A nanobody against a histone family DNA-binding protein from Desulfurobacteriaceae

The chemical problem at this site was to cover two different kinds of surface with one binder. The target, a histone family DNA-binding protein from Desulfurobacteriaceae, presented a helix bearing greasy valine and phenylalanine side chains beside a strand and loop rich in arginine, lysine and proline. Nonpolar groups generally benefit from burial, whereas charged groups and exposed backbone need partners to replace the water they lose.

Target sequence: MTKYELVNELRQRVSRKLGKQVRKELIETTVEELLDLIVFKVFGGEEVKIRGFGKFYLKEASPRRARNPKTGEVVNVPPRKVFAFKPSKDIRFVEVK

Starting nanobody sequence: QVQLQESGGGLVMTGGSLRLSCAVSGRTLKYPIMAWFRQAPGKEREFVSGMLWGAGYPYSADSVKDRFTISRDKTKNTVYLQMNSLKPEDTAVYYCAAGRLKNGILDFSEDKFDYWGQGTQVTVSS

Predicted structure:
Amino acid sequence: MTKYELVNELRQRVSRKLGKQVRKELIETTVEELLDLIVFKVFGGEEVKIRGFGKFYLKEASPRRARNPKTGEVVNVPPRKVFAFKPSKDIRFVEVK
Amino acid sequence: QVQLQESGGGLVMTGGSLRLSCAVSGRTLKYPIMAWFRQAPGKEREFVSGMLWGAGYPYSADSVKDRFTISRDKTKNTVYLQMNSLKPEDTAVYYCAAGRLKNGILDFSEDKFDYWGQGTQVTVSS
Repeated sequence: MTKYELVNELRQRVSRKLGKQVRKELIETTVEELLDLIVFKVFGGEEVKIRGFGKFYLKEASPRRARNPKTGEVVNVPPRKVFAFKPSKDIRFVEVK
Repeated sequence: QVQLQESGGGLVMTGGSLRLSCAVSGRTLKYPIMAWFRQAPGKEREFVSGMLWGAGYPYSADSVKDRFTISRDKTKNTVYLQMNSLKPEDTAVYYCAAGRLKNGILDFSEDKFDYWGQGTQVTVSS
């Protein structure tokens, strides 16, 4: 399912709940801005928690400091940060055998 | 496609300050990552400071994190490097680089950057 398909279904769901037709442009722009805002807040060092759904956060994937085996010098290793999501237990899957 | 032009380099005394600028033009990347790298004579190019453009939060190499700060001005489409308390070992050609966020990983390894400026010389004298 693509973003465009989600926006179309979202428009239908929102229009039904509000009892009036909602413009596609409003839904599409809201979805895009929401996704961007989550990305920017998380990479800005904030957690984004949506109760009942999950939290978006930044994982440290720092490379280990390394020493050059010939010189003993500590090598500068660029930082690595990983965008991560932890689902709420309300929506986690339990594997069924 | 993406064009980067550094400016603001020059000669400065130990303990001095400089601010480098990087004008960004051309194609707009989705979730751009911007960074400064430097290369001293006889050494490999190394990461200095970087950010995800939209977030604006600075990340810096340990060797410069208390002295050098990346920033940007969205209106001028420009990235900066504020360099304070300069030391002779900061002497290098400084490069502005651009790439895009991939796979949810903010990674400042050199090979993650597709676009590079021509560099600006910074020389710190005793």

The binding outcomes described here were computed from predicted structures, and nothing was measured. Numbering runs sequentially along each chain and follows no antibody scheme. Every edit was made in the nanobody, and each variant was built on the current lead and compared with it.

In the starting model, Tyr31 of the nanobody's CDR1 lay against the target helix. Leu52 and Ala55 of CDR2 and Leu101 and Leu106 of CDR3 gathered around target Phe43, while CDR3 residues 104 to 108 ran along the target from Phe83 to Pro79.

The first variant changed tyrosine 59 to arginine and phenylalanine 108 to leucine. Predicted affinity fell sharply, and no reliable pose emerged. Tyr59, in CDR2, had hydrogen-bonded to the backbone of target Phe43 and rested on target Lys81, while Phe108 had lain against target Pro79. An arginine beside that lysine may have been repelled, but the pairing left the blame unassigned.

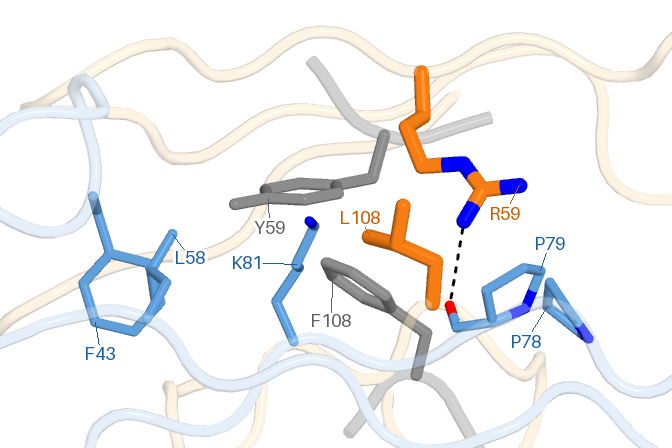
Tyrosine 59 to arginine and phenylalanine 108 to leucine near target Phe43, Pro79 and Lys81, with old side chains in gray, new ones in orange and target residues in blue. In every panel, a dashed line is a polar contact in that particular model; only those that persist from model to model count as bonds in the text.

With proline 32 changed to methionine, predicted affinity rose. Neither residue at this CDR1 position kept a steady contact with the target, so the contacts did not explain the gain. Replacing a rigid proline might have altered how the loop presented neighboring Tyr31. The variant became the current lead, and Met32 was carried forward.

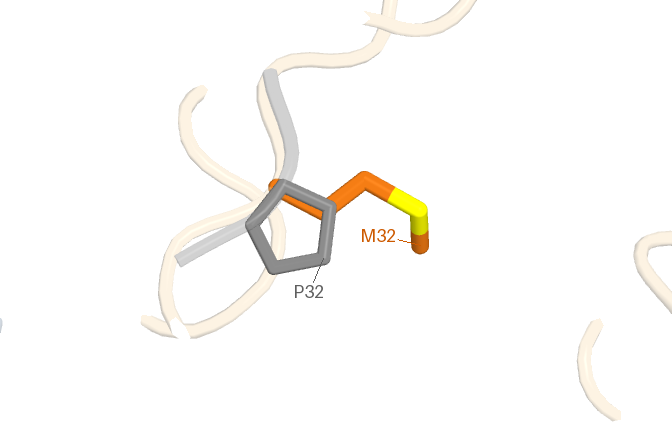
Proline 32 to methionine, with no target residue close enough to be drawn.

Changing aspartate 107 to serine brought a large fall in predicted affinity. This CDR3 aspartate had lain against target Arg80 and formed a salt bridge with it, and the variant could not be placed with confidence. Serine is polar but neutral, so the result suggested that this basic part of the target called for a negative charge. Asp107 stayed.

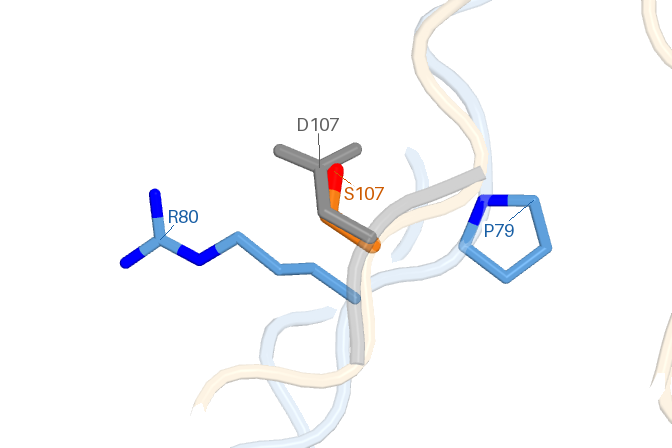
Aspartate 107 to serine beside target Pro79 and Arg80.

The next edit was tyrosine 59 to methionine. Predicted affinity fell steeply, leaving no dependable pose. Methionine is hydrophobic, but has neither a flat ring to lay against target Lys81 nor a hydroxyl to offer the target backbone. Since a neutral replacement was so costly by itself, losing the tyrosine could also have accounted for the earlier arginine result, without any charge repulsion.

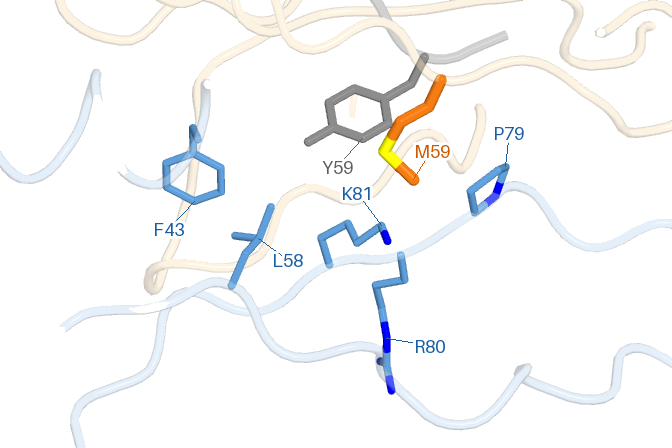
Tyrosine 59 to methionine near target Phe43, Leu58 and Lys81.

When tyrosine 31 to phenylalanine was combined with leucine 52 to phenylalanine, predicted affinity fell. Phe31 still touched target Val39 and Phe40 but, lacking a hydroxyl, gave up the hydrogen bond and packing with target Asp36. Phe52 met target Phe40 and Phe43 just as the leucine had in the current lead, yet nearby Ala55 lost its contact with both rings. Either the missing hydrogen bond or crowding of CDR2 could have been responsible, and neither edit was kept.

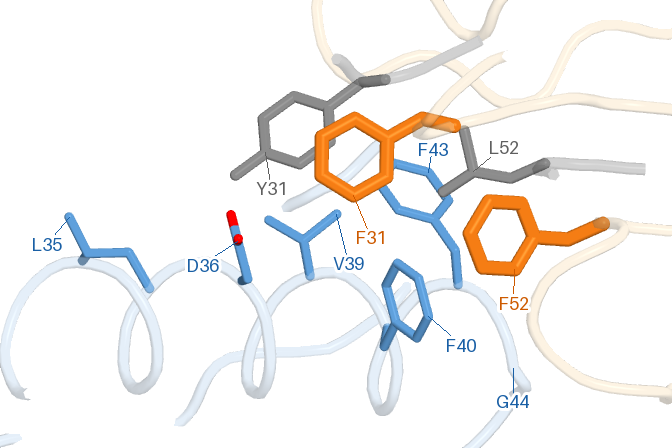
Tyrosine 31 to phenylalanine and leucine 52 to phenylalanine along target Asp36, Val39, Phe40 and Phe43.

Leucine 106 to glycine made predicted affinity fall a long way, and the binding pose became uncertain. Leu106 had linked the two parts of the site, packing against target Phe43 and Lys81 while its backbone hydrogen-bonded to that of Lys81. Glycine can make the same backbone bond in principle, but it probably left a gap in the packing and loosened this stretch of CDR3.

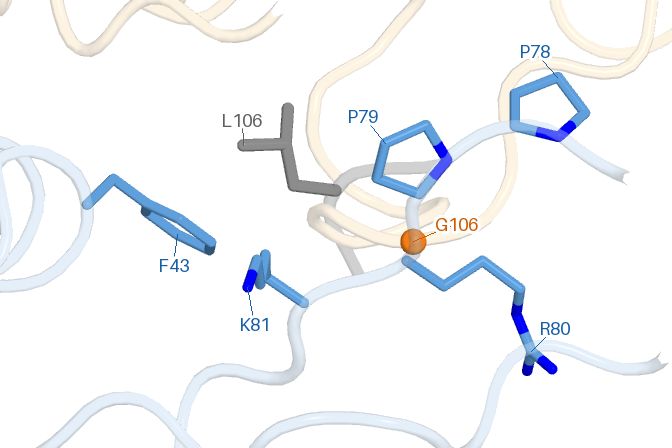
Leucine 106 to glycine near target Phe43 and Lys81, with the variant laid onto the earlier design's pose.

Another variant carried tyrosine 31 to leucine together with phenylalanine 108 to leucine. Its predicted affinity fell. Leu31 only grazed target Phe40, where the tyrosine had reached Asp36, Val39 and Phe40. Leu108 stayed against target Pro79 but lacked the backbone hydrogen bond that Phe108 made to it in the current lead. New contacts from nanobody Lys30 to target Phe40 and from nanobody Ile105 to target Arg80 evidently did not compensate. The edits could not be separated, although the surviving pose suggested that Leu108 had not been the main trouble in the first variant.

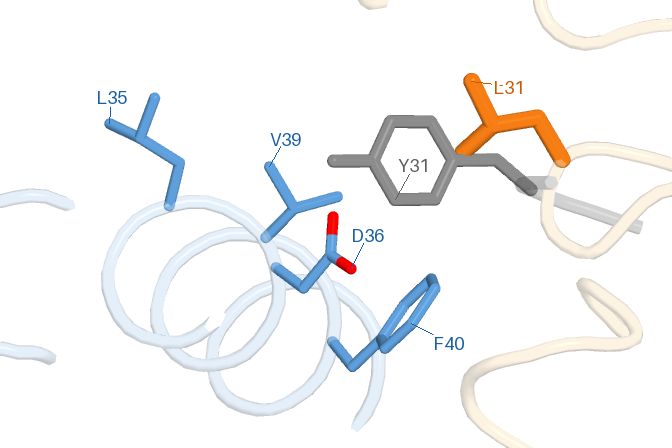
Tyrosine 31 to leucine beside target Asp36, Val39 and Phe40.

For alanine 55 to valine with tyrosine 57 to histidine, predicted affinity fell, and the model offered no trustworthy pose. In CDR2, Ala55 had fitted against target Phe40 and Phe43, and Tyr57 had covered target Gly44. A branched valine may have been too bulky for the alanine's place, or histidine may have covered the glycine less well. Both edits were dropped.

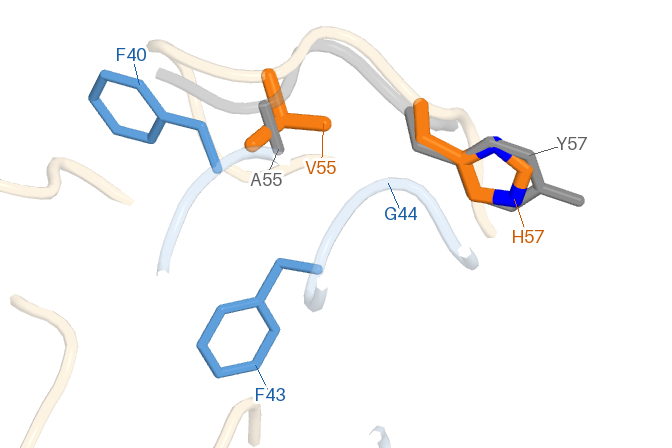
Alanine 55 to valine and tyrosine 57 to histidine near target Phe40, Phe43 and Gly44.

Leucine 52 to histidine was then paired with phenylalanine 108 to aspartate. The fall in predicted affinity was large, with no convincing pose remaining. Leu52 had sat against target Phe40 and Phe43, and Phe108 against target Pro79. Both edits put polar groups where hydrocarbon had met hydrocarbon, so either could have carried a cost for shedding water with nothing gained in return.

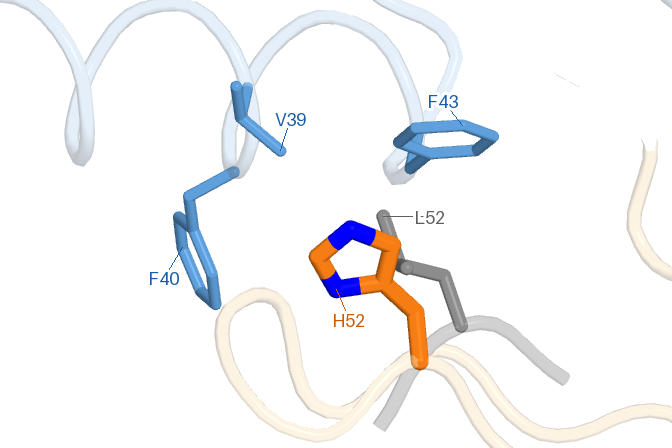
Leucine 52 to histidine near target Val39, Phe40 and Phe43.

After glycine 104 to lysine and leucine 106 to isoleucine were introduced together, predicted affinity fell heavily and the complex could not be modelled reliably. The backbones of Gly104 and Leu106 had hydrogen-bonded to those of target Phe83 and Lys81, respectively. Lysine brought a charge toward a nonpolar patch, while isoleucine, which branches closer to the backbone than leucine, may have fitted poorly against target Phe43. Which mattered more was unresolved.

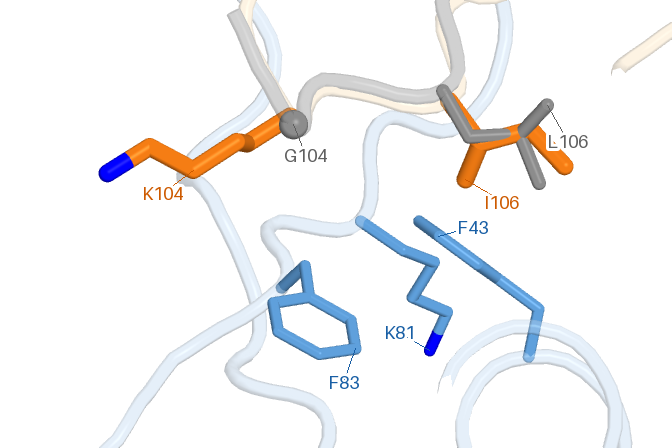
Glycine 104 to lysine and leucine 106 to isoleucine near target Phe43, Lys81 and Phe83.

Changing glycine 104 to leucine made predicted affinity rise. Leu104 preserved the backbone hydrogen bond to target Phe83 and added side-chain packing against target Val39 and Phe83, apparently covering greasy surface that glycine had left open. The position therefore had room for a side chain. Elsewhere, nanobody Ile105 gained contact with target Arg80, framework Phe47 lost contact with target Pro79, and the salt bridge from nanobody Asp107 moved from target Arg80 to Arg64. This variant became the current lead, carrying Met32 and Leu104.

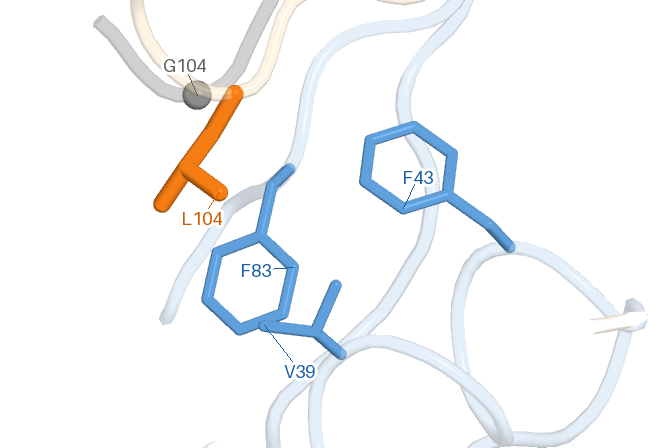
Glycine 104 to leucine beside target Val39, Phe43 and Phe83.

Aspartate 107 to lysine followed. Predicted affinity fell drastically, and no pose could be trusted. The aspartate had been paired with target Arg64 while resting on Arg80, so the edit set a positive charge beside two arginines. Repulsion was the likely explanation, and like the serine result it pointed to a need for an acid here.

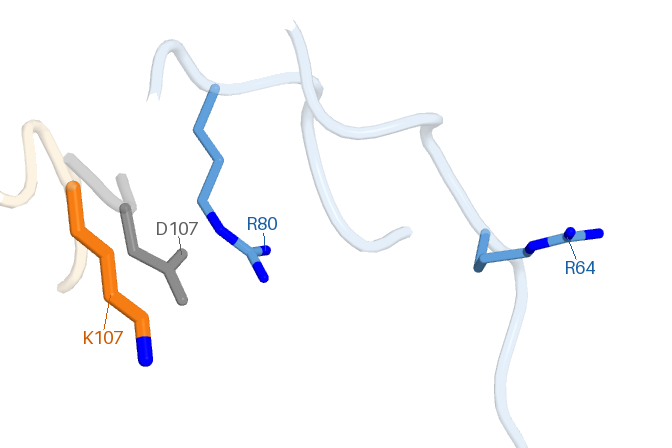
Aspartate 107 to lysine near target Arg64 and Arg80.

A variant with threonine 28 to serine and tyrosine 57 to arginine showed a rise in predicted affinity. Position 28, in CDR1, had no steady target contact before or after, and Arg57 lay on target Gly44 as the tyrosine had. Nanobody Lys30 gained contact with target Phe40, while Leu52 lost its contact with that ring and Tyr59 lost its hydrogen bond to the backbone of target Phe43. These shifts did not clearly explain the gain, and neither edit could be credited alone. Both joined Met32 and Leu104 in the current lead.

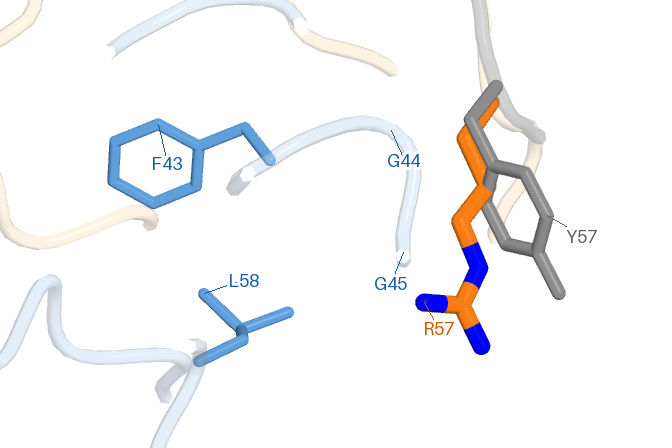
Tyrosine 57 to arginine near target Phe43, Gly44 and Gly45.

With aspartate 107 changed to glutamate, predicted affinity held about level. Glu107 still lay against target Arg80 but made no salt bridge to Arg64, and a close approach of like charges between nanobody Glu44 and target Glu73 disappeared. These changes may have offset each other. Taken with serine and lysine, the result suggested that negative charge mattered more than one particular salt bridge. The current lead kept its aspartate.

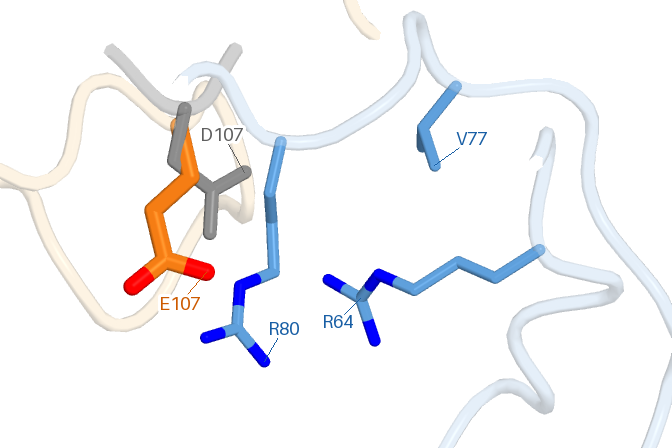
Aspartate 107 to glutamate near target Arg64, Val77 and Arg80.

Leucine 52 to tryptophan came with phenylalanine 108 to histidine, and predicted affinity fell far below that of the current lead, with no well-supported pose. Leu52 had been resting on target Phe43, and Phe108 by this stage on target Pro78. Tryptophan may have overfilled the space near the helix, and histidine offered the proline a smaller, more polar ring. Their separate effects were unknown.

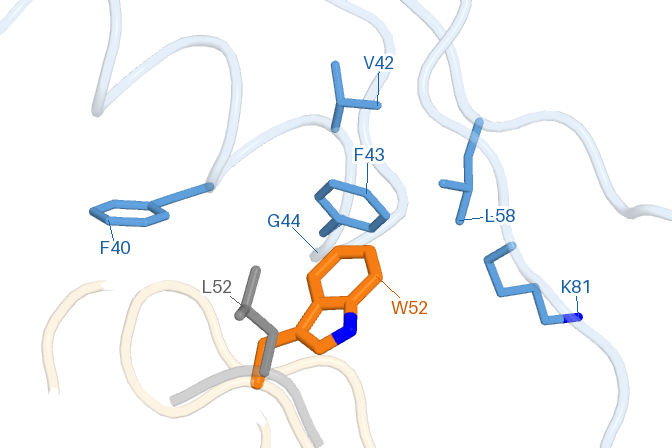
Leucine 52 to tryptophan near target Phe40, Phe43 and Gly44, with the variant laid onto the earlier design's pose.

Combining leucine 52 to asparagine with tyrosine 59 to methionine produced a steep fall in predicted affinity and left the pose in doubt. Asparagine put a polar amide where leucine had met target Phe43, but methionine 59 had already been very costly alone and could have explained the result. Tyr59 now touched only target Lys81, which hinted that its ring mattered even without the hydrogen bond. Neither edit was kept.

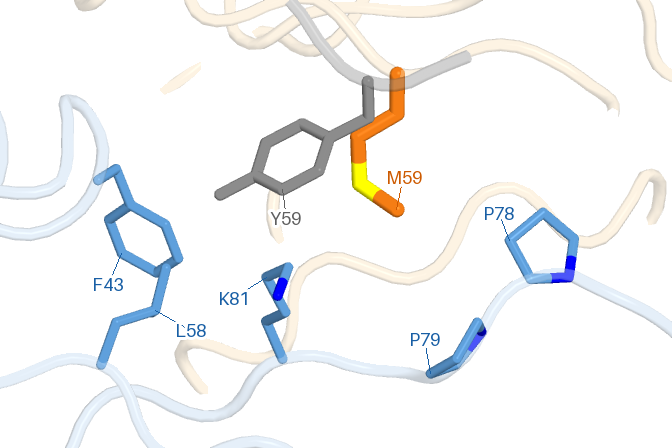
Tyrosine 59 to methionine near target Phe43, Leu58 and Lys81.

The best design overall carried threonine 28 to serine, proline 32 to methionine, tyrosine 57 to arginine and glycine 104 to leucine. Its predicted affinity was far above that of the starting nanobody, although the modelled interface was only moderately confident. That model also showed salt bridges from nanobody Lys30 to target Asp36 and from framework Asp62 to target Arg65.

Final nanobody sequence: QVQLQESGGGLVMTGGSLRLSCAVSGRSLKYMIMAWFRQAPGKEREFVSGMLWGAGRPYSADSVKDRFTISRDKTKNTVYLQMNSLKPEDTAVYYCAAGRLKNLILDFSEDKFDYWGQGTQVTVSS

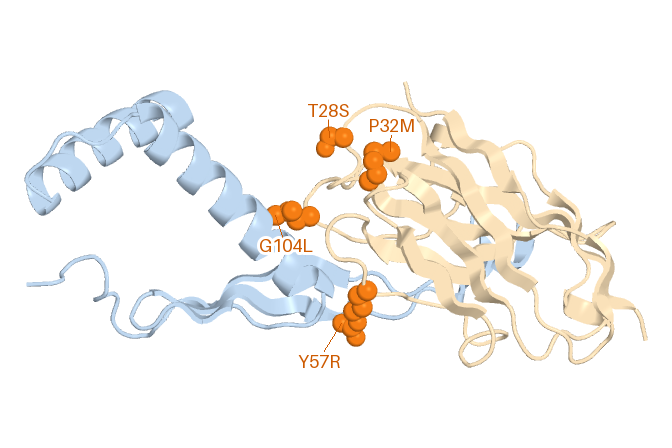
The whole final complex, with the target in pale blue, the nanobody in pale orange and side chains that differ from the start as orange spheres.

The predictions favored a binder that covered target Val39, Phe40, Phe43 and Phe83 with nonpolar side chains of modest size while pairing its CDR3 backbone with target Lys81 and Phe83. The clearest support, from single edits, was for leucines at nanobody positions 104 and 106, tyrosine at 59 against target Lys81, and an acid at 107 near target Arg64 and Arg80. Methionine was favored over proline at 32 for reasons the contacts did not reveal. Paired edits gave weaker support for keeping Tyr31 within reach of target Asp36, Leu52 and Ala55 against the helix, and Phe108 on the target's prolines, and for adopting Ser28 with Arg57. The predictions argued against a neutral or positive residue at 107, against replacing Tyr59 or Leu106 and, more tentatively, against polar groups or extra bulk at 52 and a charged side chain at 104.